# Mutating a nanobody against Helicobacter beta-lactamase

Target, Helicobacter beta-lactamase: MCLCGFSSYFDMVKAALKNKNYQKAKEFHSKAESGMCGRKYYRLGLLYFKGDGVVQDRTRAFDYFLKAIKHGEIRAYHALGLIYQYGYERPQDIVRAKRCFEKGAEMGDFVAKIALERLLRSHSYRLRKAS

Starting nanobody, numbered sequentially along its chain: EVQLVESGGGLVQAGGSLRLFCAASGFTSGNYYISWLRQAPGKRREWVALIYNEETIFYADSVKDRFTISRDNAKNTVSLQMNSLKPEDTAIYFCARGDFFGGSRYDEDYDYWGQGTQVTVSS

Predicted complex (target, then binder):
């Protein structure tokens, strides 16, 4: 069951329809539908990443975080970035980690911005840049 | 082990000020996030402010320009200065830290919590 149901995007759809702004109403409705399921996938990603009440499965967590992004959950960019940065059940990929953190920061996730700053200062990143 | 203890709550008149403190046990390198969250009676817990270091601070819109979060690494504390308090600020205030995922606006991202301190703003 999706816990991200009735949100401010649905209130915006209602307001846009009241003002007969059908283009905006369509845009807000699409975002509301994406947000309705994104948080569920993100929470499943957290569950399998941590192994909280289930056997830890970071490959499955990765797939859930991808689905979360597809459904508008920007926090998953930070989670994906960490998985790439440290190589949890997949090869370490600092370039993709950086891109994930940049995208999350661009979309307003302050934790992704902080993670990006830490990545750029990290020994691993500086070693890769120097090679 | 990470332990968080809040203090400084109390009763204050509308328009008044109060300073909350969060004492953190553990290393104080400044490489982790501390947030304040609050829960008003009958409401869901909401995020208030986050600090990573002196240059990386975020506030909820509802408290921006009235509240100031700061960190004292020498004393291993995070504080929340609350000015121009309103009855709507009445809540239990928690400090929290995320072990791996850091902080966000959602409680599911925090792994360590204080016990909370009551702030009551009378009209």
């Amino acid at each position: 069951m999706c816990l991200c149901g009735f949100s401010s995007y649905f209130d915006m759809v209602k307001a846009a329809l009241k003002n007969k702004n059908y283009q905006k109403a369509k845009e807000f409705h699409s975002k509301a539908e994406s947000g309705m399921c994104g948080r569920k996938y993100y929470r499943l990603g957290l569950l399998y990443f941590k192994g909280d009440g289930v056997v830890q499965d970071r490959t499955r967590a990765f797939d859930y975080f991808l689905k979360a992004i597809k459904h508008g959950e920007i926090r998953a960019y930070h989670a994906l970035g960490l998985i790439y940065q440290y190589g949890y059940e997949r090869p370490q990929d600092i370039v993709r980690a950086k891109r994930c953190f940049e995208k999350g920061a661009e979309m307003g996730d302050f934790v992704a911005k902080i993670a990006l700053e830490r990545l750029l200062r990290s020994h691993s990143y500086r070693l890769r840049k120097a090679s | 082990e990470v332990q968080l203890v809040e203090s400084g709550g109390g009763l204050v008149q509308a328009g008044g000020s109060l300073r909350l403190f969060c004492a953190a046990s553990g290393f104080t390198s400044g490489n982790y996030y501390i947030s304040w969250l609050r829960q008003a009676p009958g409401k869901r817990r909401e995020w208030v402010a986050l600090i990573y270091n002196e240059e990386t601070i975020f506030y909820a819109d509802s408290v921006k320009d009235r509240f100031t979060i700061s960190r004292d690494n020498a004393k291993n504390t995070v504080s929340l200065q609350m000015n121009s308090l309103k009855p709507e600020d009445t809540a239990i205030y928690f400090c929290a830290r995320g072990d791996f995922f850091g902080g966000s606006r959602y409680d599911e991202d925090y792994d360590y919590w204080g016990q909370g301190t009551q702030v009551t703003v009378s009209s």

Every structure and binding outcome here was a computed prediction rather than a measurement.

## Variant 1: R105N

For binding to the target, R105N was predicted to be detrimental. In the starting nanobody, R105 of CDR3 only grazed target F110. The variant could not be placed reliably on the target, and so faint a contact did not explain the loss. The starting sequence remained the working design.

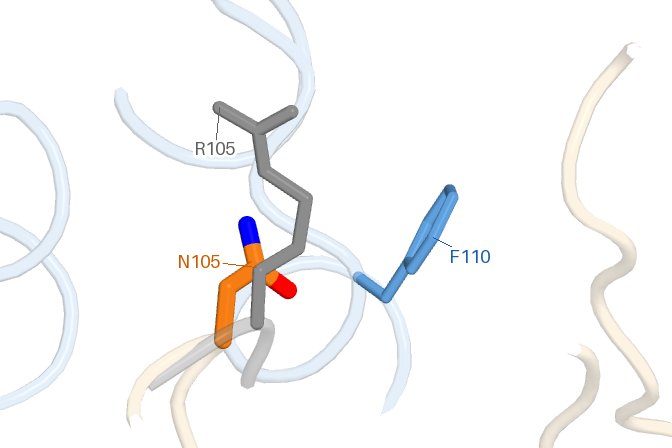
R105N near target F110, with the old side chain in gray, the new one in orange and the target in blue. In every panel, a dashed line is a polar contact in that particular model; the text follows the consensus of the predictions, so the two can differ.

## Variant 2: T56S

The T56S binder was predicted to bind more strongly than the working design. Threonine and serine at this CDR2 position both rested against target I114, and after the mutation binder F58 reached I114 too. Removing threonine's methyl group may have let the neighboring ring settle closer. T56S was carried forward.

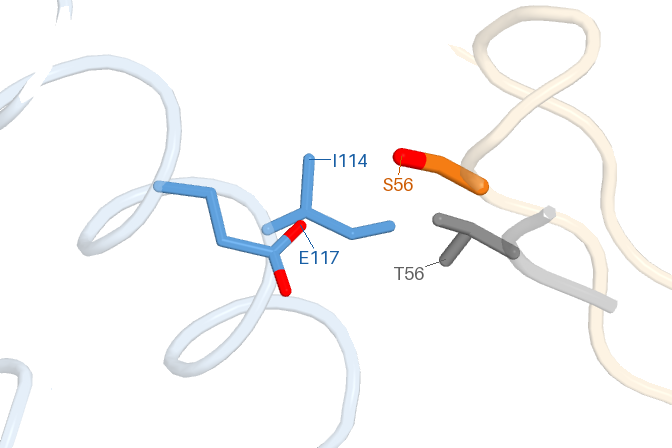
T56S with target I114 and E117.

## Variant 3: R105N

With R105N added to the T56S background, binding was expected to fall sharply. Binder R105 had no persistent target partner here, and the variant had no dependable pose, so the contacts left the drop unexplained. Arginine stayed.

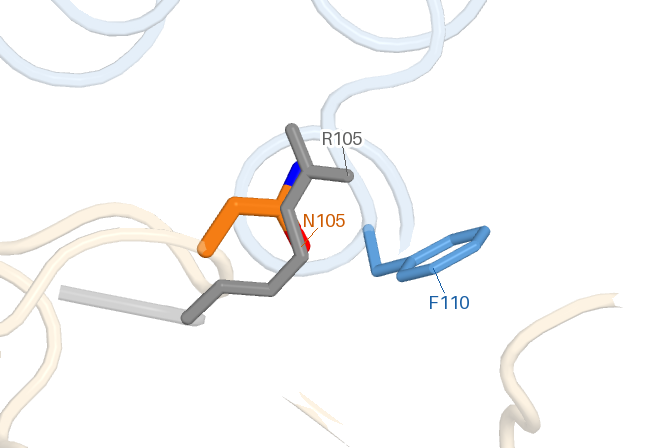
R105N with target F110.

## Variant 4: L50R

L50R in CDR2 was expected to lower affinity greatly. Leucine had lain against target F110, whereas the variant found no convincing placement. A long, charged side chain probably suited this aromatic surface poorly, since burying a charge without a partner is costly. The mutation was dropped.

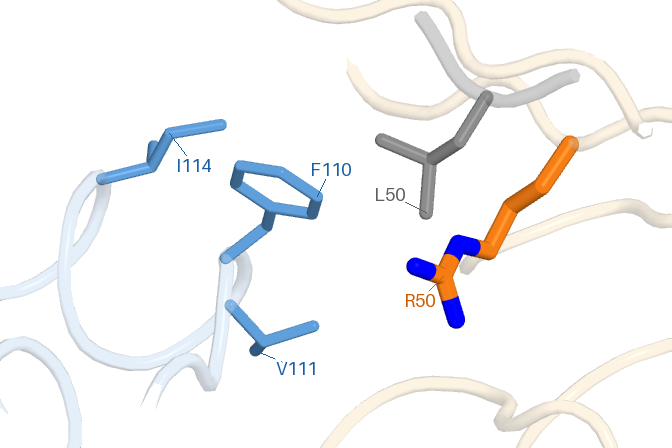
L50R with target F110, V111 and I114.

## Variant 5: Y33D and F100V

Together, Y33D and F100V were predicted to be highly detrimental to binding. Y33 in CDR1 had covered target V111 and I114, while F100 in CDR3 had just brushed target L82. No reliable pose emerged for the pair. Aspartate beside nonpolar residues was a plausible liability, but the two effects could not be separated, and neither mutation was kept.

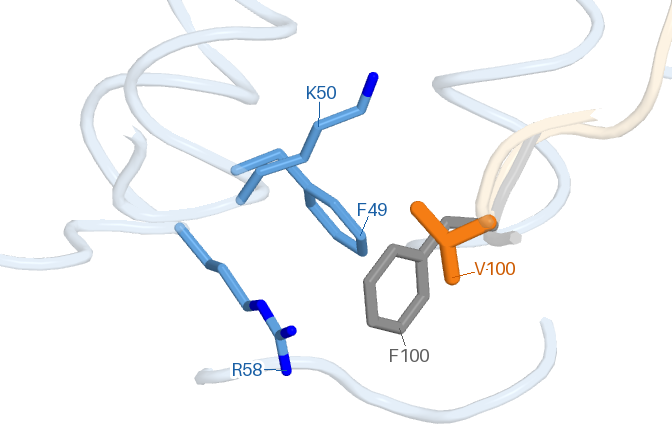
F100V with target F49, K50 and R58.

## Variant 6: Y52R

The Y52R binder was computed to bind far more weakly than the working design. This CDR2 tyrosine had leaned on target I114 and R118 and hydrogen-bonded to R118. The variant's placement was uncertain, but arginine presumably gave up the ring's packing and brought a positive charge near target R118. Tyrosine was retained.

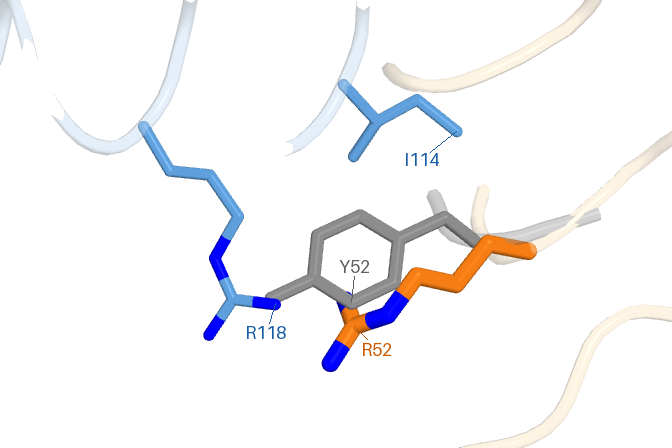
Y52R with target I114 and R118.

## Variant 7: G102S and G103S

With G102S and G103S in CDR3, binding was expected to increase over the working design. Binder G102 had lacked a lasting contact, and G103 had only skimmed target V111. Now S102 hydrogen-bonded to target K50, while S103 made a backbone hydrogen bond to target Y42, sat against target R75 and hydrogen-bonded to target D109.

Binder F100 also gained packing against target H78 and A115 and a backbone hydrogen bond to H78. Serine adds a hydroxyl and is less flexible than glycine, so the pair may have both supplied polar partners and steadied the loop. Neither could be credited alone, and both entered the working design.

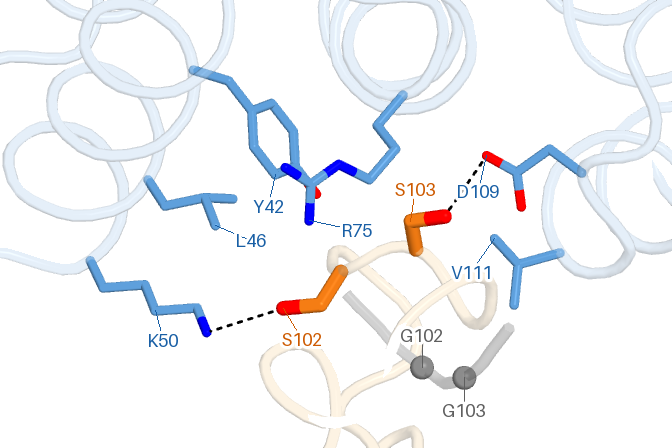
G102S and G103S, with the old binder laid onto the new pose, among target Y42, L46, K50, R75, D109 and V111.

## Variant 8: R105N

In the serine-bearing loop, R105N was expected to reduce affinity severely. Binder R105 now lay against target I74 and D109 and hydrogen-bonded to the backbone of target M107. The variant gave no trustworthy pose. Asparagine may have been too short for those contacts, although that would not explain the earlier losses at this position. The working design was unchanged.

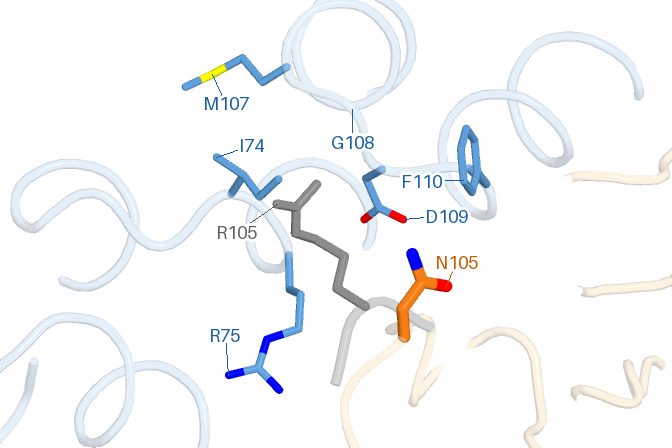
R105N with target I74, R75 and M107 through F110.

## Variant 9: F58W and F101N

The modelled effect of F58W with F101N on binding was strongly detrimental. F58 in CDR2 had contacted target F110, K113 and I114, and F101 in CDR3 had occupied a hydrophobic patch of target L46, F49, F65, A79 and L82. The variant could not be positioned with confidence. A polar amide in that patch, a bulkier ring at position 58, or both could have been responsible. Both mutations were discarded.

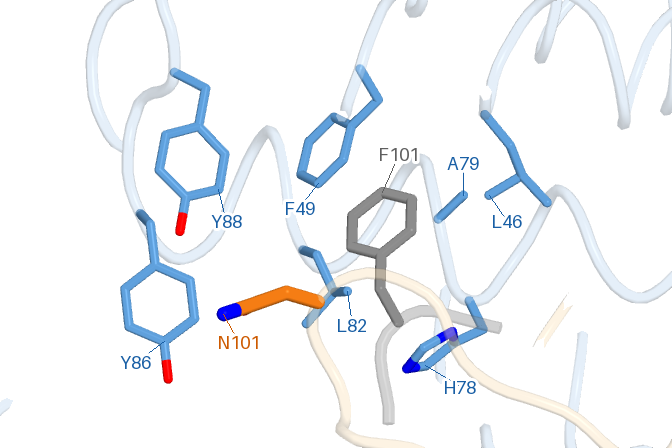
F101N with target L46, F49, H78, A79, L82, Y86 and Y88.

## Variant 10: F101K

The F101K binder was predicted to bind much more weakly than the working design. Of the target's hydrophobic patch, lysine kept only F49. Binder F100 lost target A115, and binder R105 lost target I74 and M107. New contacts, from binder N31 and F100 to target R118 and from binder E108 to target R43, apparently did not compensate. The patch seemed to disfavor a charged occupant, and lysine was not kept.

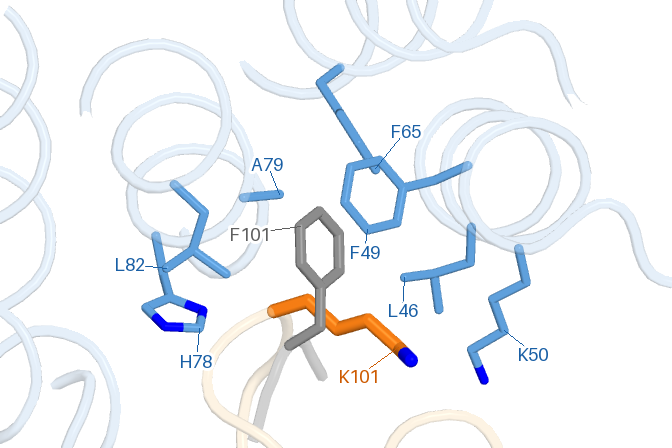
F101K with target L46, F49, K50, F65, H78, A79 and L82.

## Variant 11: S56R

With S56R in CDR2, binding was expected to decrease. Arginine kept the contact with target I114 and added packing and a salt bridge with target E117, but it also came close to the positive target R121. Elsewhere, binder Y52 and F100 lost packing against target R118 and H78, respectively, while binder F101 gained a backbone hydrogen bond to H78 and binder E108 met target R75. Repulsion and disturbed packing may have outweighed the new salt bridge. Serine stayed.

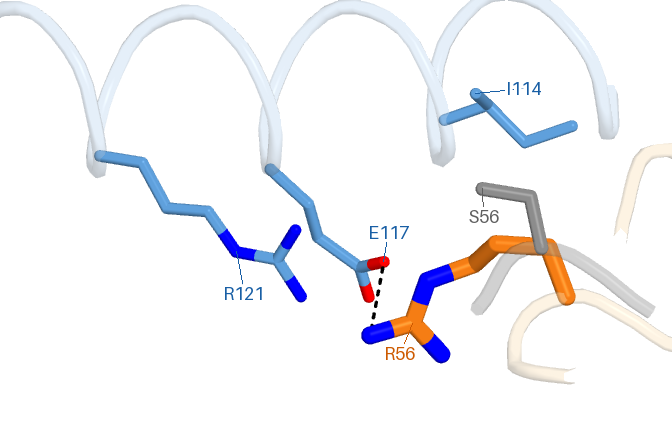
S56R with target I114, E117 and R121.

## Variant 12: F101I

F101I in CDR3 was expected to raise affinity. Isoleucine held on to target L46, F49, A79 and L82 and exchanged F65 for K50. Binder D99 also came against target K50, and binder S102 against target L46. The patch evidently did not require an aromatic ring, and a smaller, branched hydrophobic side chain may have let the loop fit more closely. F101I was carried forward.

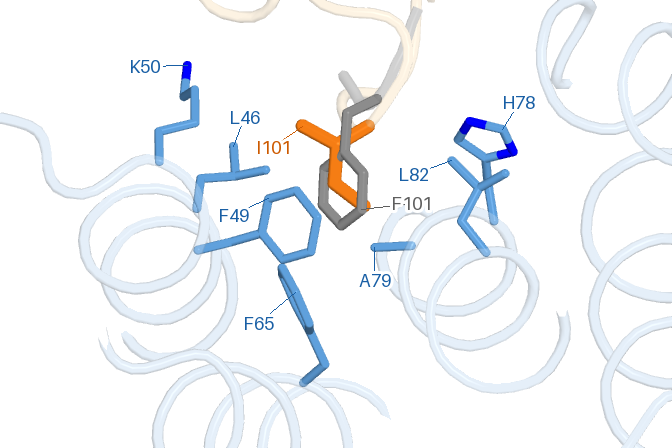
F101I with target L46, F49, K50, F65, H78, A79 and L82.

## Variant 13: Y33F and I57T

As far as binding went, Y33F with I57T was predicted to be detrimental. Either ring at CDR1 position 33 touched target V111, and neither residue at CDR2 position 57 engaged the target consistently. Binder I101 gained a backbone hydrogen bond to target H78, but CDR2 lost the hydrogen bond from Y52 to target R118, the salt bridge from E55 to target R121 and the contact of S56 with target I114. This suggested a shift in CDR2, though the pair alone could not show which mutation caused it. Neither was adopted.

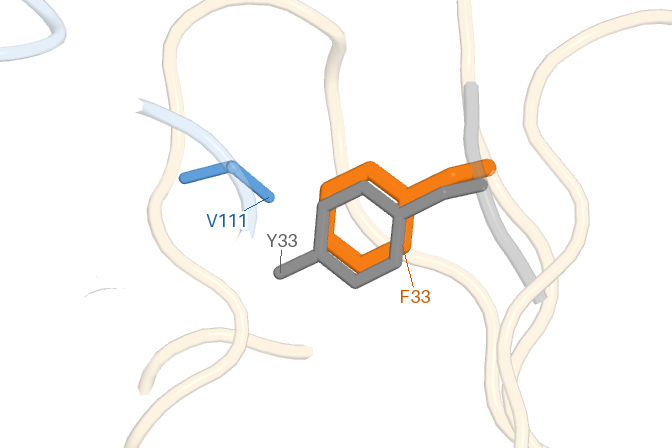
Y33F with target V111.

## Variant 14: R105N

On the background containing I101, the R105N binder was computed to bind far more weakly than the working design. Arginine had made only glancing contact with target M107, G108 and D109, and asparagine did likewise with target G108, D109 and F110. So small a change did not account for the large loss, and a role in shaping CDR3 was only a possibility. R105 was retained.

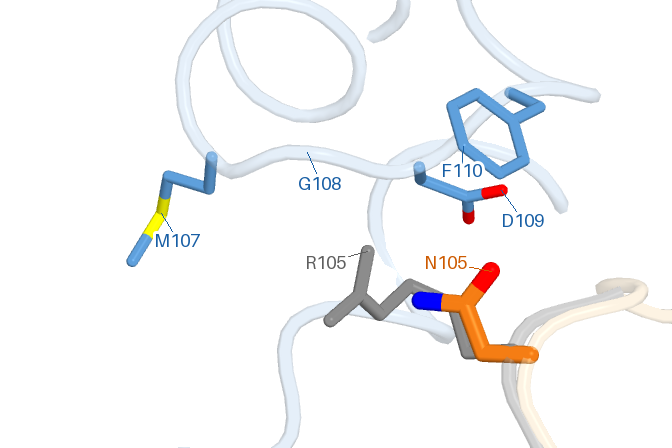
R105N with target M107, G108, D109 and F110.

## Variant 15: E55S

With E55S in CDR2, binding was expected to stay about level with the working design. Glutamate's salt bridge to target R121 disappeared, and serine found no stable partner. The bridge probably contributed little, as often happens when water competes for the charges. The working design kept E55.

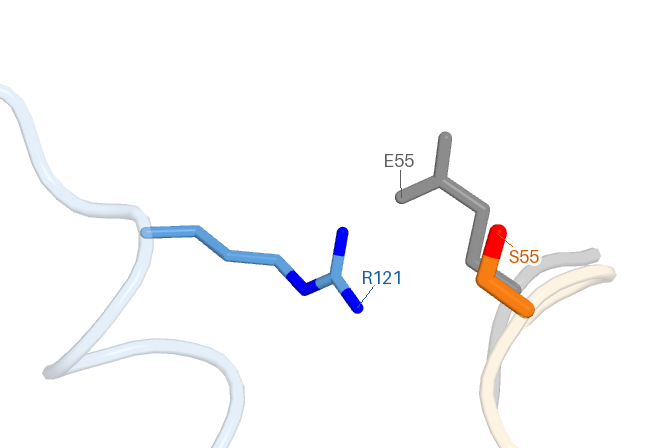
E55S with target R121.

## Variant 16: F100P

F100P in CDR3 was expected to leave affinity roughly intact. Proline preserved the backbone hydrogen bond to target H78 but gave up the ring's packing against target H78, L82, V111, I114 and A115. Binder Y33 gained a hydrogen bond to target H78, while binder Y52 lost its bond to target R118 and binder S102 left target L46. Proline's rigidity may have offset the losses, or the ring may have mattered less than its contacts suggested. F100 stayed.

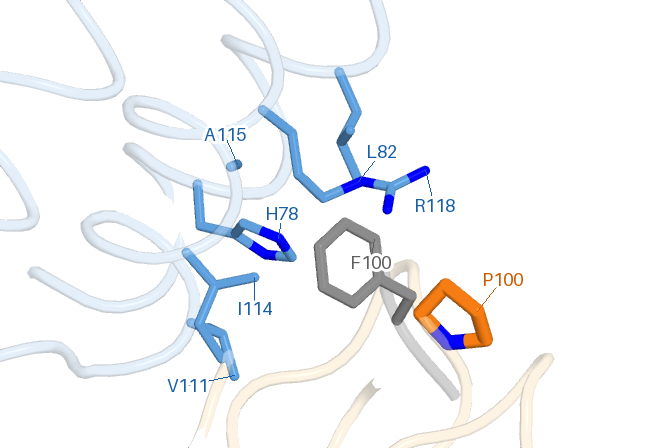
F100P with target H78, L82, V111, I114, A115 and R118.

## Variant 17: Y33F

On its own, Y33F was predicted to be about neutral for binding. Phenylalanine rested on target V111 just as tyrosine had, so the hydroxyl appeared dispensable. By inference, the loss in variant 13 arose from I57T or from the combination. The mutation was not carried forward.

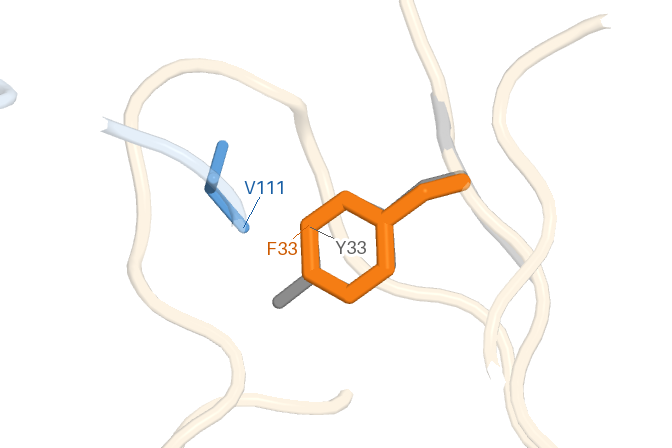
Y33F beside target V111.

## The final design

The best design was variant 12, which carried T56S, F101I, G102S and G103S. It was predicted to bind far better than the starting nanobody, with moderate confidence in the modelled interface.

Final sequence: EVQLVESGGGLVQAGGSLRLFCAASGFTSGNYYISWLRQAPGKRREWVALIYNEESIFYADSVKDRFTISRDNAKNTVSLQMNSLKPEDTAIYFCARGDFISSSRYDEDYDYWGQGTQVTVSS

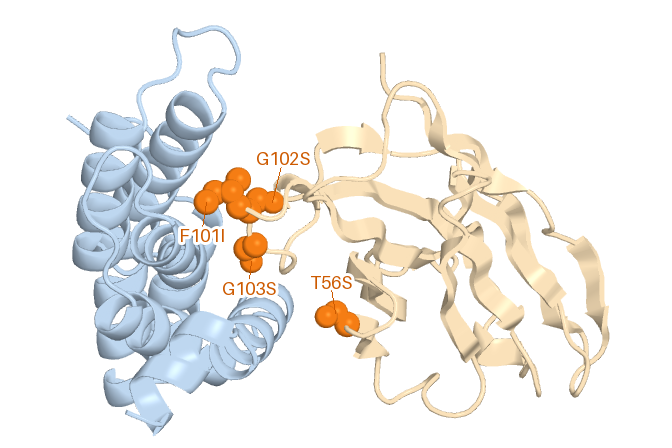
The final complex, with the target in pale blue, the binder in pale orange and the side chains that differ from the start as orange spheres.

## What the predictions favored

In CDR3, the predictions favored a hydrophobic residue at position 101 against target L46, F49, A79 and L82, with isoleucine ahead of phenylalanine and lysine far behind. They preferred the serine pair to glycines at 102 and 103, and consistently preferred arginine to asparagine at 105, for unclear reasons. Binder E108 formed salt bridges with target R39 and R75, and binder D109 with target R75, although neither acid was varied.

Around target F110, V111, I114 and R118, the modelled interface rested on the aromatic binder residues Y33, W47, Y52 and F58, with a small serine favored at 56. The Y33 hydroxyl, the E55 salt bridge and the F100 ring could each be given up with little predicted change. The clearest thing to avoid was new positive charge at binder positions 50, 52, 56 and 101, which faced nonpolar target surface or lay near the target's own basic residues.